User: A histidine sits on a loop of a bacterial 4,5-dioxygenase, with an arginine and a lysine close by. How does this 64-residue minibinder engage that site?

Target sequence: MQVVMVGPQSGVIVQRIKGYHAHVYYDAATMEQARELCEEAARLFPVTMGRMHQKPVGPHPDWSCQLAFGPEVVGVVLPWLALYRKGLVVFMHPETGDELADHRDHAIWMGAVRPLNLSVFGG

Starting binder: QPPPEYYTPEQFEQYREELLQRELQRRYGGRYTAEEREEVDRELDWGFEREGPRDFARRMAALQ

Co-folded model of the target and the binder:
């Protein structure tokens, strides 16, 4: 399902959001905490939990695990992550078809902002 | 081969390892440095994450 967004400047539909990714960041000391958070999210919501990486992957500067979900549940997943991530950093972004903009311009950071490697998007 | 999104986590890890070995064979003919293996390993992880397991697996199969 896609959600069509109306921009504030014109009322014209300008973007389609196909879904969201939330990346839970961790290191060796916090990996177990991150796994418990991601597994619980996948149990509570229609969220797909990705592989728990123990290396930087793509643009991510830390170890991470991807949570992928539809726009219909972002309104419950986002606040749930805010409440339960505790000390973990979470990077969330929409999927609009413009990967560079999604990671650079449409980023939602919880806990801290981390330096992304945007060159993976050809930028 | 079944699409990877309905494997158990263990089945997916085995599928991923097989894909890694196949890609290393394709690129390097079975002789590669640890750095080359690590690069391909990262590319696979990024591919699955960026495109989703089903679409990425299909694209990788089409390379053969």
């Amino acid at each position: 399902m896609q959600v069509v967004m109306v921009g504030p400047q014109s009322g014209v539909i300008v973007q389609r959001i196909k879904g969201y990714h939330a990346h839970v960041y961790y290191d060796a000391a916090t990996m177990e905490q991150a796994r418990e958070l991601c597994e619980e999210a996948a149990r509570l919501f229609p969220v797909t939990m990705g592989r728990m990486h123990q290396k930087p992957v793509g643009p991510h500067p830390d170890w991470s695990c991807q949570l992928a979900f539809g726009p219909e549940v972002v309104g419950v997943v986002l606040p749930w992550l805010a409440l339960y991530r505790k000390g973990l950093v979470v990077f969330m972004h929409p999927e609009t078809g413009d990967e560079l903009a999604d990671h650079r311009d449409h980023a939602i950071w919880m806990g801290a902002v981390r330096p992304l490697n945007l060159s993976v998007f050809g930028g | 081969q079944p699409p990877p999104e309905y494997y158990t986590p263990e089945q997916f890890e085995q599928y991923r390892e097989e894909l890694l070995q196949r890609e290393l064979q394709r690129r390097y003919g079975g002789r590669y440095t640890a750095e080359e293996r690590e690069e391909v390993d990262r590319e696979l992880d990024w591919g699955f994450e960026r495109e989703g397991p089903r679409d990425f697996a299909r694209r990788m199969a089409a390379l053969q």

Model: The structures here are computed, not measured, and so is every verdict on whether a mutation strengthens binding, weakens it or leaves it alone.

The histidine is the target's H53, flanked by R51 and K55. From the binder's first helix, E13 forms a salt bridge with R51, and R16 rests against that same arginine. On its second helix, D41 pairs with K55, R42 leans on K55, and D45 bridges both R51 and K55. Binder E49 hydrogen-bonds to H53, W46 covers target V57, G58, P59, V120 and F121, and R50 pairs with target E99.

Each trial mutates the binder and is compared with the parent, the best design so far.

User: What does P2L do?

Model: Computed binding goes up, and P2L joins the parent. Position 2 lies in a loop at the binder's N-terminus, where neither proline nor leucine keeps a steady hold on the target. The contacts don't explain the gain.

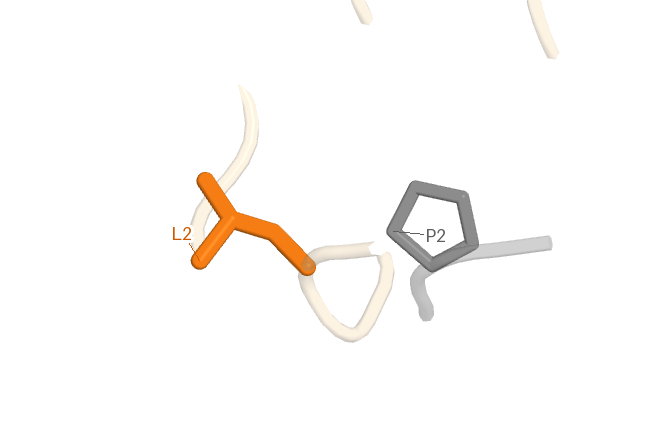
P2L, with no target residue near enough to draw; in the close-ups the old side chain is gray, the new one orange and target residues blue. Dashes in these pictures mark polar contacts in a single prediction; a bond that most other predictions lack is treated as absent in the text.

User: And D41Y, on the second helix?

Model: It is predicted to destabilize the complex severely, so D41 stays. The aspartate forms a salt bridge with target K55, whereas the tyrosine variant can't be placed on the target with confidence. Trading a small acid for a bulky, neutral ring plausibly spoils the fit beside the lysine, but there is no reliable structure to check that against.

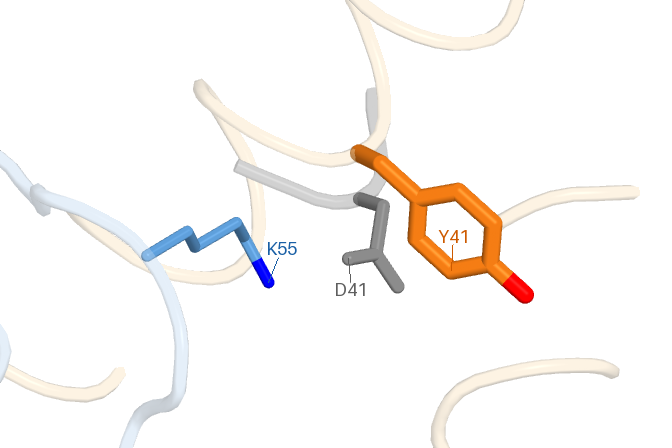
D41Y beside target K55.

User: How does E49T fare?

Model: Computed binding goes down sharply, and the parent keeps E49. That glutamate, on the second helix, hydrogen-bonds to target H53, and it also lies against Q66 and makes a backbone hydrogen bond with it. With threonine, the binder's placement becomes uncertain. A short, uncharged side chain is probably a poor substitute for a carboxylate next to the histidine.

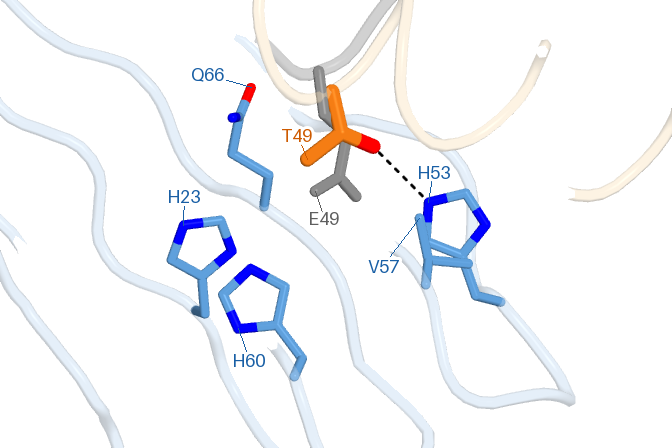
E49T with target H23, H53, V57, H60 and Q66.

User: Binder R16 sits near positive charges on the target. What happens with R16A?

Model: The mutation is predicted to destabilize the complex greatly and is dropped. Arginine is close to the like charges of R51 and K55, but it also packs against R51, which alanine only grazes. Arginines can stack on one another despite their charge, and the packing here may be worth more than the repulsion costs.

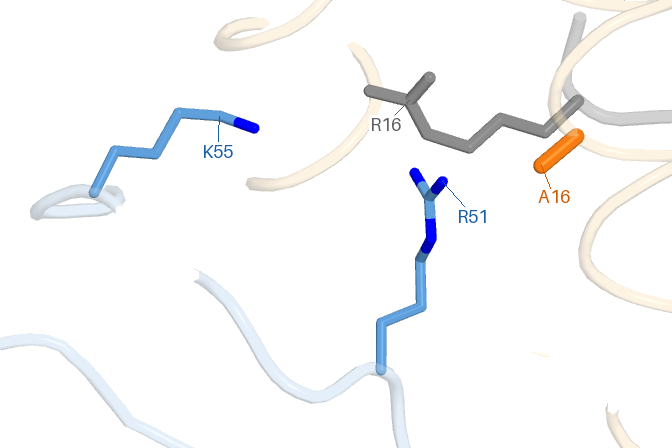
R16A near target R51 and K55.

User: What about a larger nonpolar residue there, R16I?

Model: Computed binding again goes down a long way, so R16 remains. Isoleucine removes the like charge but hardly reaches target R51. It branches close to the backbone and is much shorter than arginine, so it seems unable to supply the same contact from the first helix.

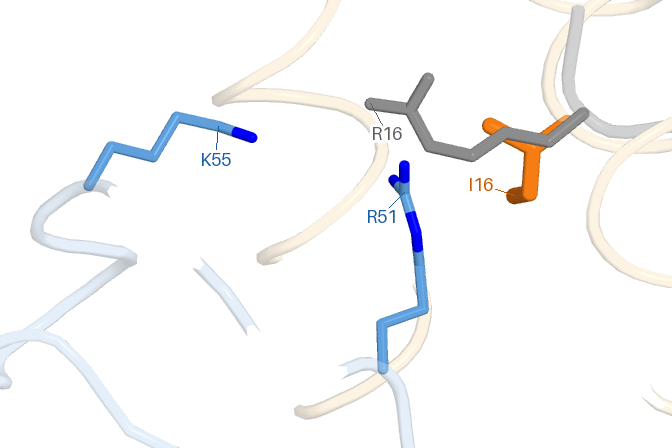
R16I near target R51 and K55.

User: Back at position 49, what does E49L give?

Model: A large predicted destabilization, and the parent is unchanged. Leucine keeps the backbone hydrogen bond with target Q66 and nestles against H23, V57 and Q66, but its side chain cannot hydrogen-bond to H53 as glutamate does. Filling the space with hydrocarbon apparently can't replace a polar partner for that histidine.

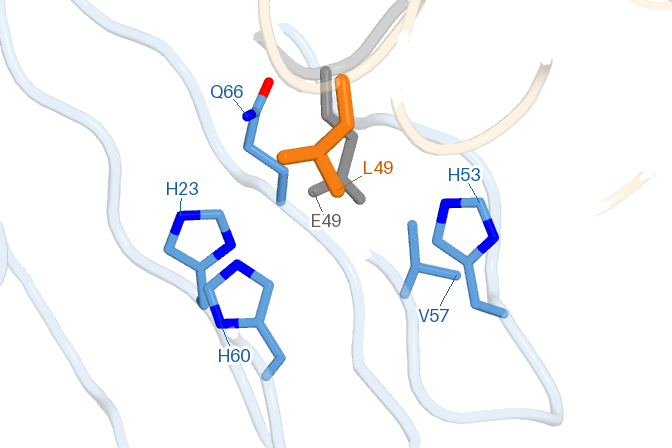
E49L among target H23, H53, V57, H60 and Q66.

User: R50K keeps the positive charge. How does it compare?

Model: Computed binding goes down steeply, so R50 is kept. Arginine, on the second helix, both touches target E99 and forms a salt bridge with it. Lysine still touches E99, but the bridge is gone. The longer reach and broad guanidinium group of arginine probably meet that carboxylate in a way that lysine's amine does not.

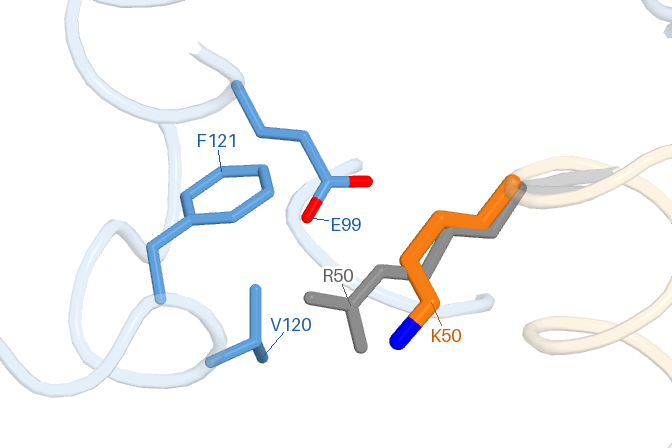
R50K with target E99, V120 and F121.

User: What comes of E49D?

Model: It is predicted to stabilize the complex, and the parent now carries P2L/E49D. Aspartate does what glutamate does: it hydrogen-bonds to target H53 and retains both the packing and the backbone hydrogen bond with Q66. Elsewhere, binder R42 picks up contact with K55 relative to the previous parent, while binder F12 loses contact with R51.

With the same partners at position 49, the cause isn't evident. One possibility is that the shorter acid holds its carboxylate in place with less flexibility to give up.

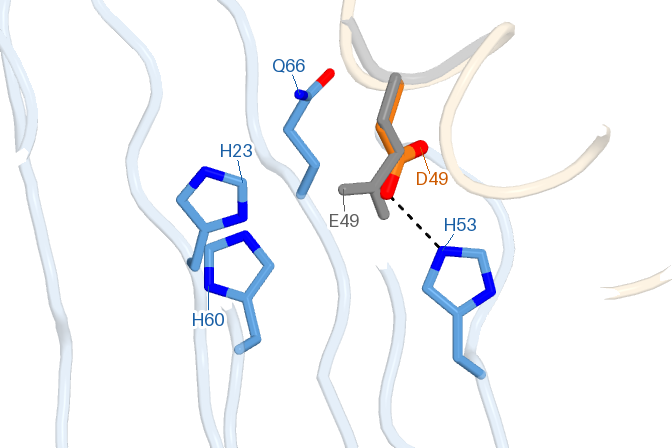
E49D with target H23, H53, H60 and Q66.

User: Suppose the charge at position 16 is reversed, with R16E?

Model: Computed binding goes down by a wide margin, and the mutation is discarded. Glutamate lies against target R51, as arginine does, and turns the like-charge encounter into a salt bridge. However, binder E13 loses its own bridge to R51. The neighboring acids may compete for the same arginine, so an attractive new pair need not be a net gain.

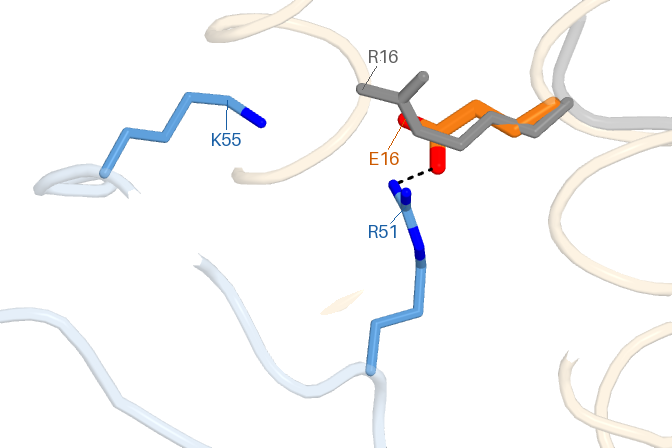
R16E near target R51 and K55.

User: And lengthening the acid at position 41, with D41E?

Model: This is predicted to destabilize the complex strongly, so aspartate stays. Its salt bridge with target K55 disappears, and glutamate finds no lasting contact in its place. Binder F12 gains packing on R51 and D49 on H53, without making up the difference. Taken with the tyrosine result, this suggests that the position depends on side-chain size as well as charge.

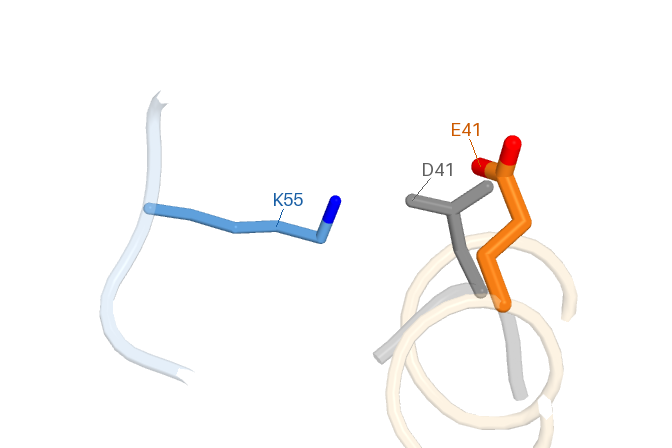
D41E beside target K55.

User: What does D49S do?

Model: Computed binding goes down drastically, and D49 is retained. In place of aspartate's hydrogen bonds with target H53 and Q66, there is no dependable model of the complex at all. Serine resembles threonine in this respect, which suggests that a small hydroxyl side chain can't stand in for the acid.

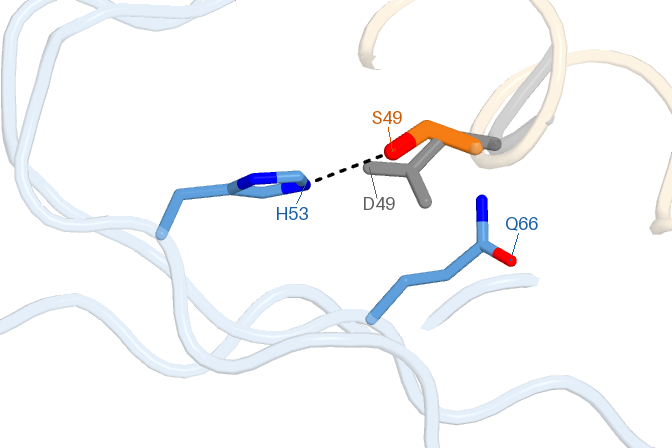
D49S with target H53 and Q66.

User: How does R42W turn out?

Model: Computed binding goes up, making P2L/R42W/E49D the parent. Arginine at this spot on the second helix only leans on target K55. Tryptophan instead hydrogen-bonds to the backbone of P56 and lies across V57, G58 and V120. Binder E13 also gains packing against R51.

The indole ring seems well matched to this patch, offering a broad face to the valines and glycine and an NH for a backbone carbonyl. Removing a positive charge next to K55 may help as well.

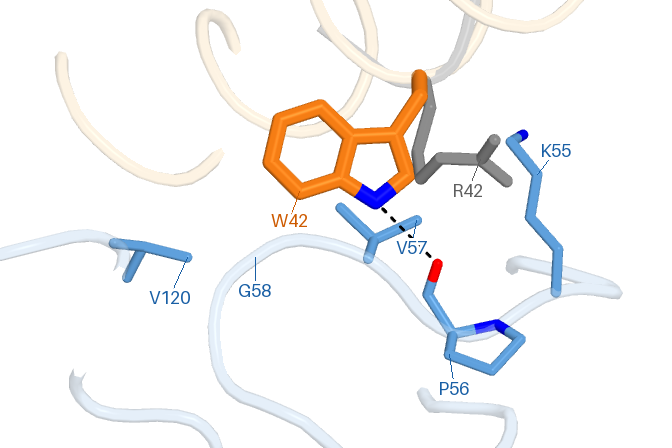
R42W with target K55, P56, V57, G58 and V120.

User: With W42 in place, what does R16I do?

Model: It is predicted to destabilize this complex heavily too, and R16 stays. Isoleucine again makes only glancing contact with target R51, where arginine packs against it. Binder W46 gains contact with V120, but that doesn't compensate. The preference for arginine holds in both parents.

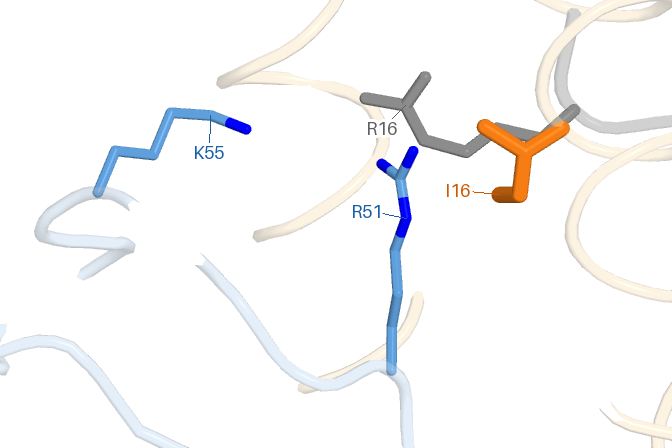
R16I near target R51 and K55.

User: What about an aromatic residue at position 50, R50Y?

Model: Computed binding goes down, so the parent keeps arginine. Tyrosine still rests against target E99 and adds contact with F121, but it cannot form the salt bridge. The drop is smaller than with lysine in the earlier parent, perhaps because packing on the phenylalanine repays part of the loss.

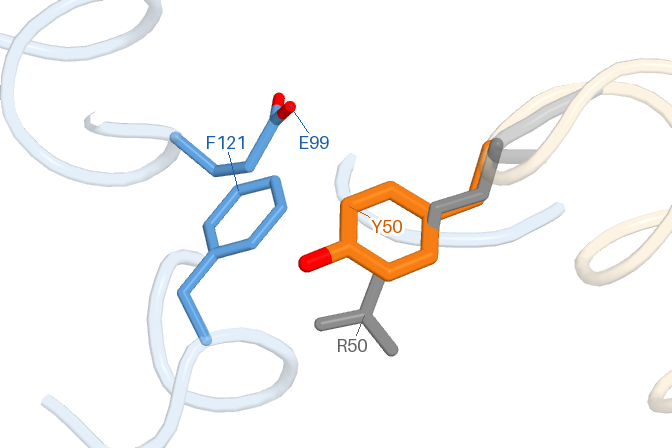
R50Y with target E99 and F121.

User: And R50H?

Model: The predicted destabilization is large, and the mutation is not kept. Histidine touches target E99 and hydrogen-bonds to it, yet it has neither arginine's salt bridge nor tyrosine's contact with F121. A hydrogen bond from a mostly neutral ring appears to be a poor exchange for a charged pair.

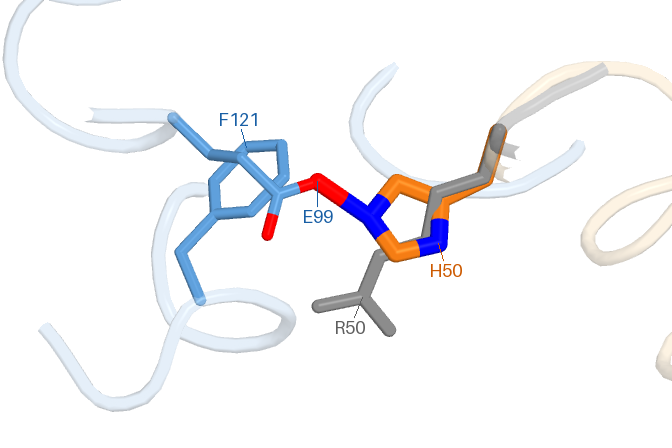
R50H with target E99 and F121.

User: What happens on restoring the original glutamate, with D49E?

Model: Computed binding goes down, and D49 remains. Glutamate keeps the hydrogen bond to target H53 and the same interactions with Q66, while binder F12 gains contact with R51 and W46 with V120. Those contacts don't account for the decline. Still, the result agrees with the earlier swap in the other direction: the predictions prefer the shorter acid with or without W42.

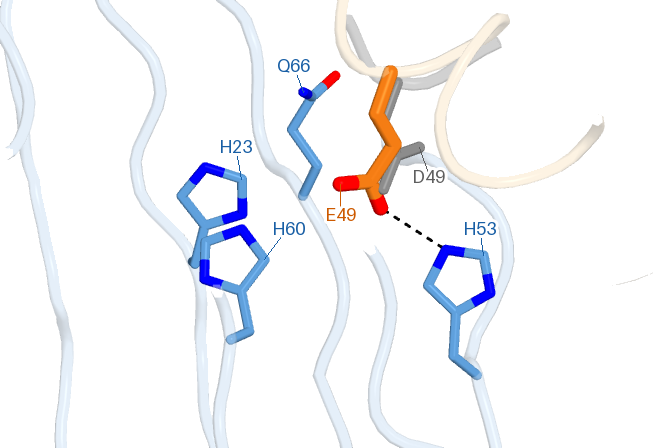
D49E with target H23, H53, H60 and Q66.

User: How does R50I do?

Model: It is predicted to destabilize the complex, so R50 stays. Isoleucine gives up the salt bridge and packs against target E99 and F121. The binder also shifts on the target, and its W46 gains contact with V120. As with tyrosine, reaching F121 may soften the loss, though the shift makes it harder to attribute the result to any one contact.

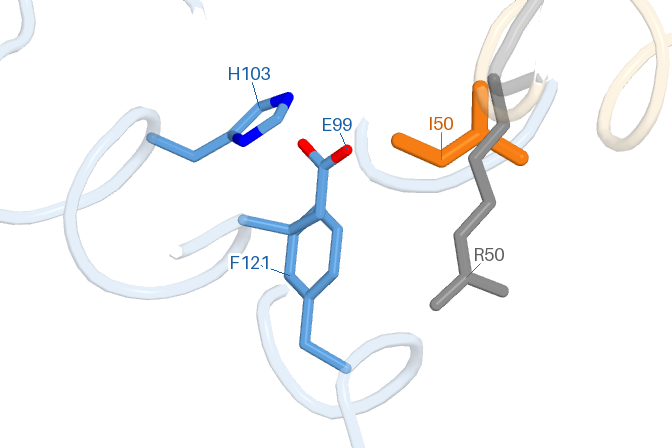
R50I with target E99, H103 and F121.

User: Which design comes out best, and what does this target want from a binder?

Model: The best is P2L/R42W/E49D, whose computed binding is far above that of the starting design and whose interface is modelled with confidence.

Final binder: QLPPEYYTPEQFEQYREELLQRELQRRYGGRYTAEEREEVDWELDWGFDREGPRDFARRMAALQ

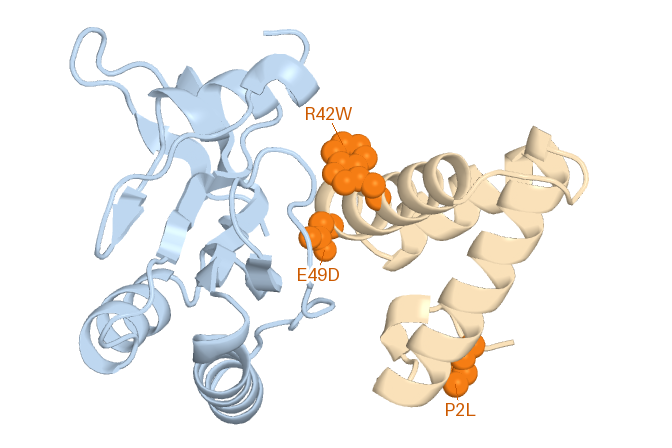
The whole final complex, with the target pale blue, the binder pale orange and the side chains that differ from the start shown as orange spheres.

The predictions favor acids facing the target's R51, H53 and K55. Binder position 49 does best as aspartate, hydrogen-bonded to H53 and lying against Q66, with glutamate second. E13 pairs with R51, and D45 with both R51 and K55, though neither is tested by mutation. Aspartate is also preferred at 41, even though its bridge to K55 is not among the final model's contacts.

Over the target's stretch from P56 to P59 and the nearby V120 and F121, the predictions favor broad aromatic side chains. W42 adds packing and a backbone hydrogen bond, next to the untested W46. Arginine is favored at 50, for its salt bridge with target E99, and at 16, where it packs against R51 despite the like charge. Leucine at 2 helps for no visible reason.

The changes to avoid are uncharged residues at 49, tyrosine or glutamate at 41, shorter or acidic side chains at 16, and replacements at 50 that lose the bridge to E99. Even a swap that preserves charge can be costly in these predictions, so side-chain length and shape need as much attention as the charge itself.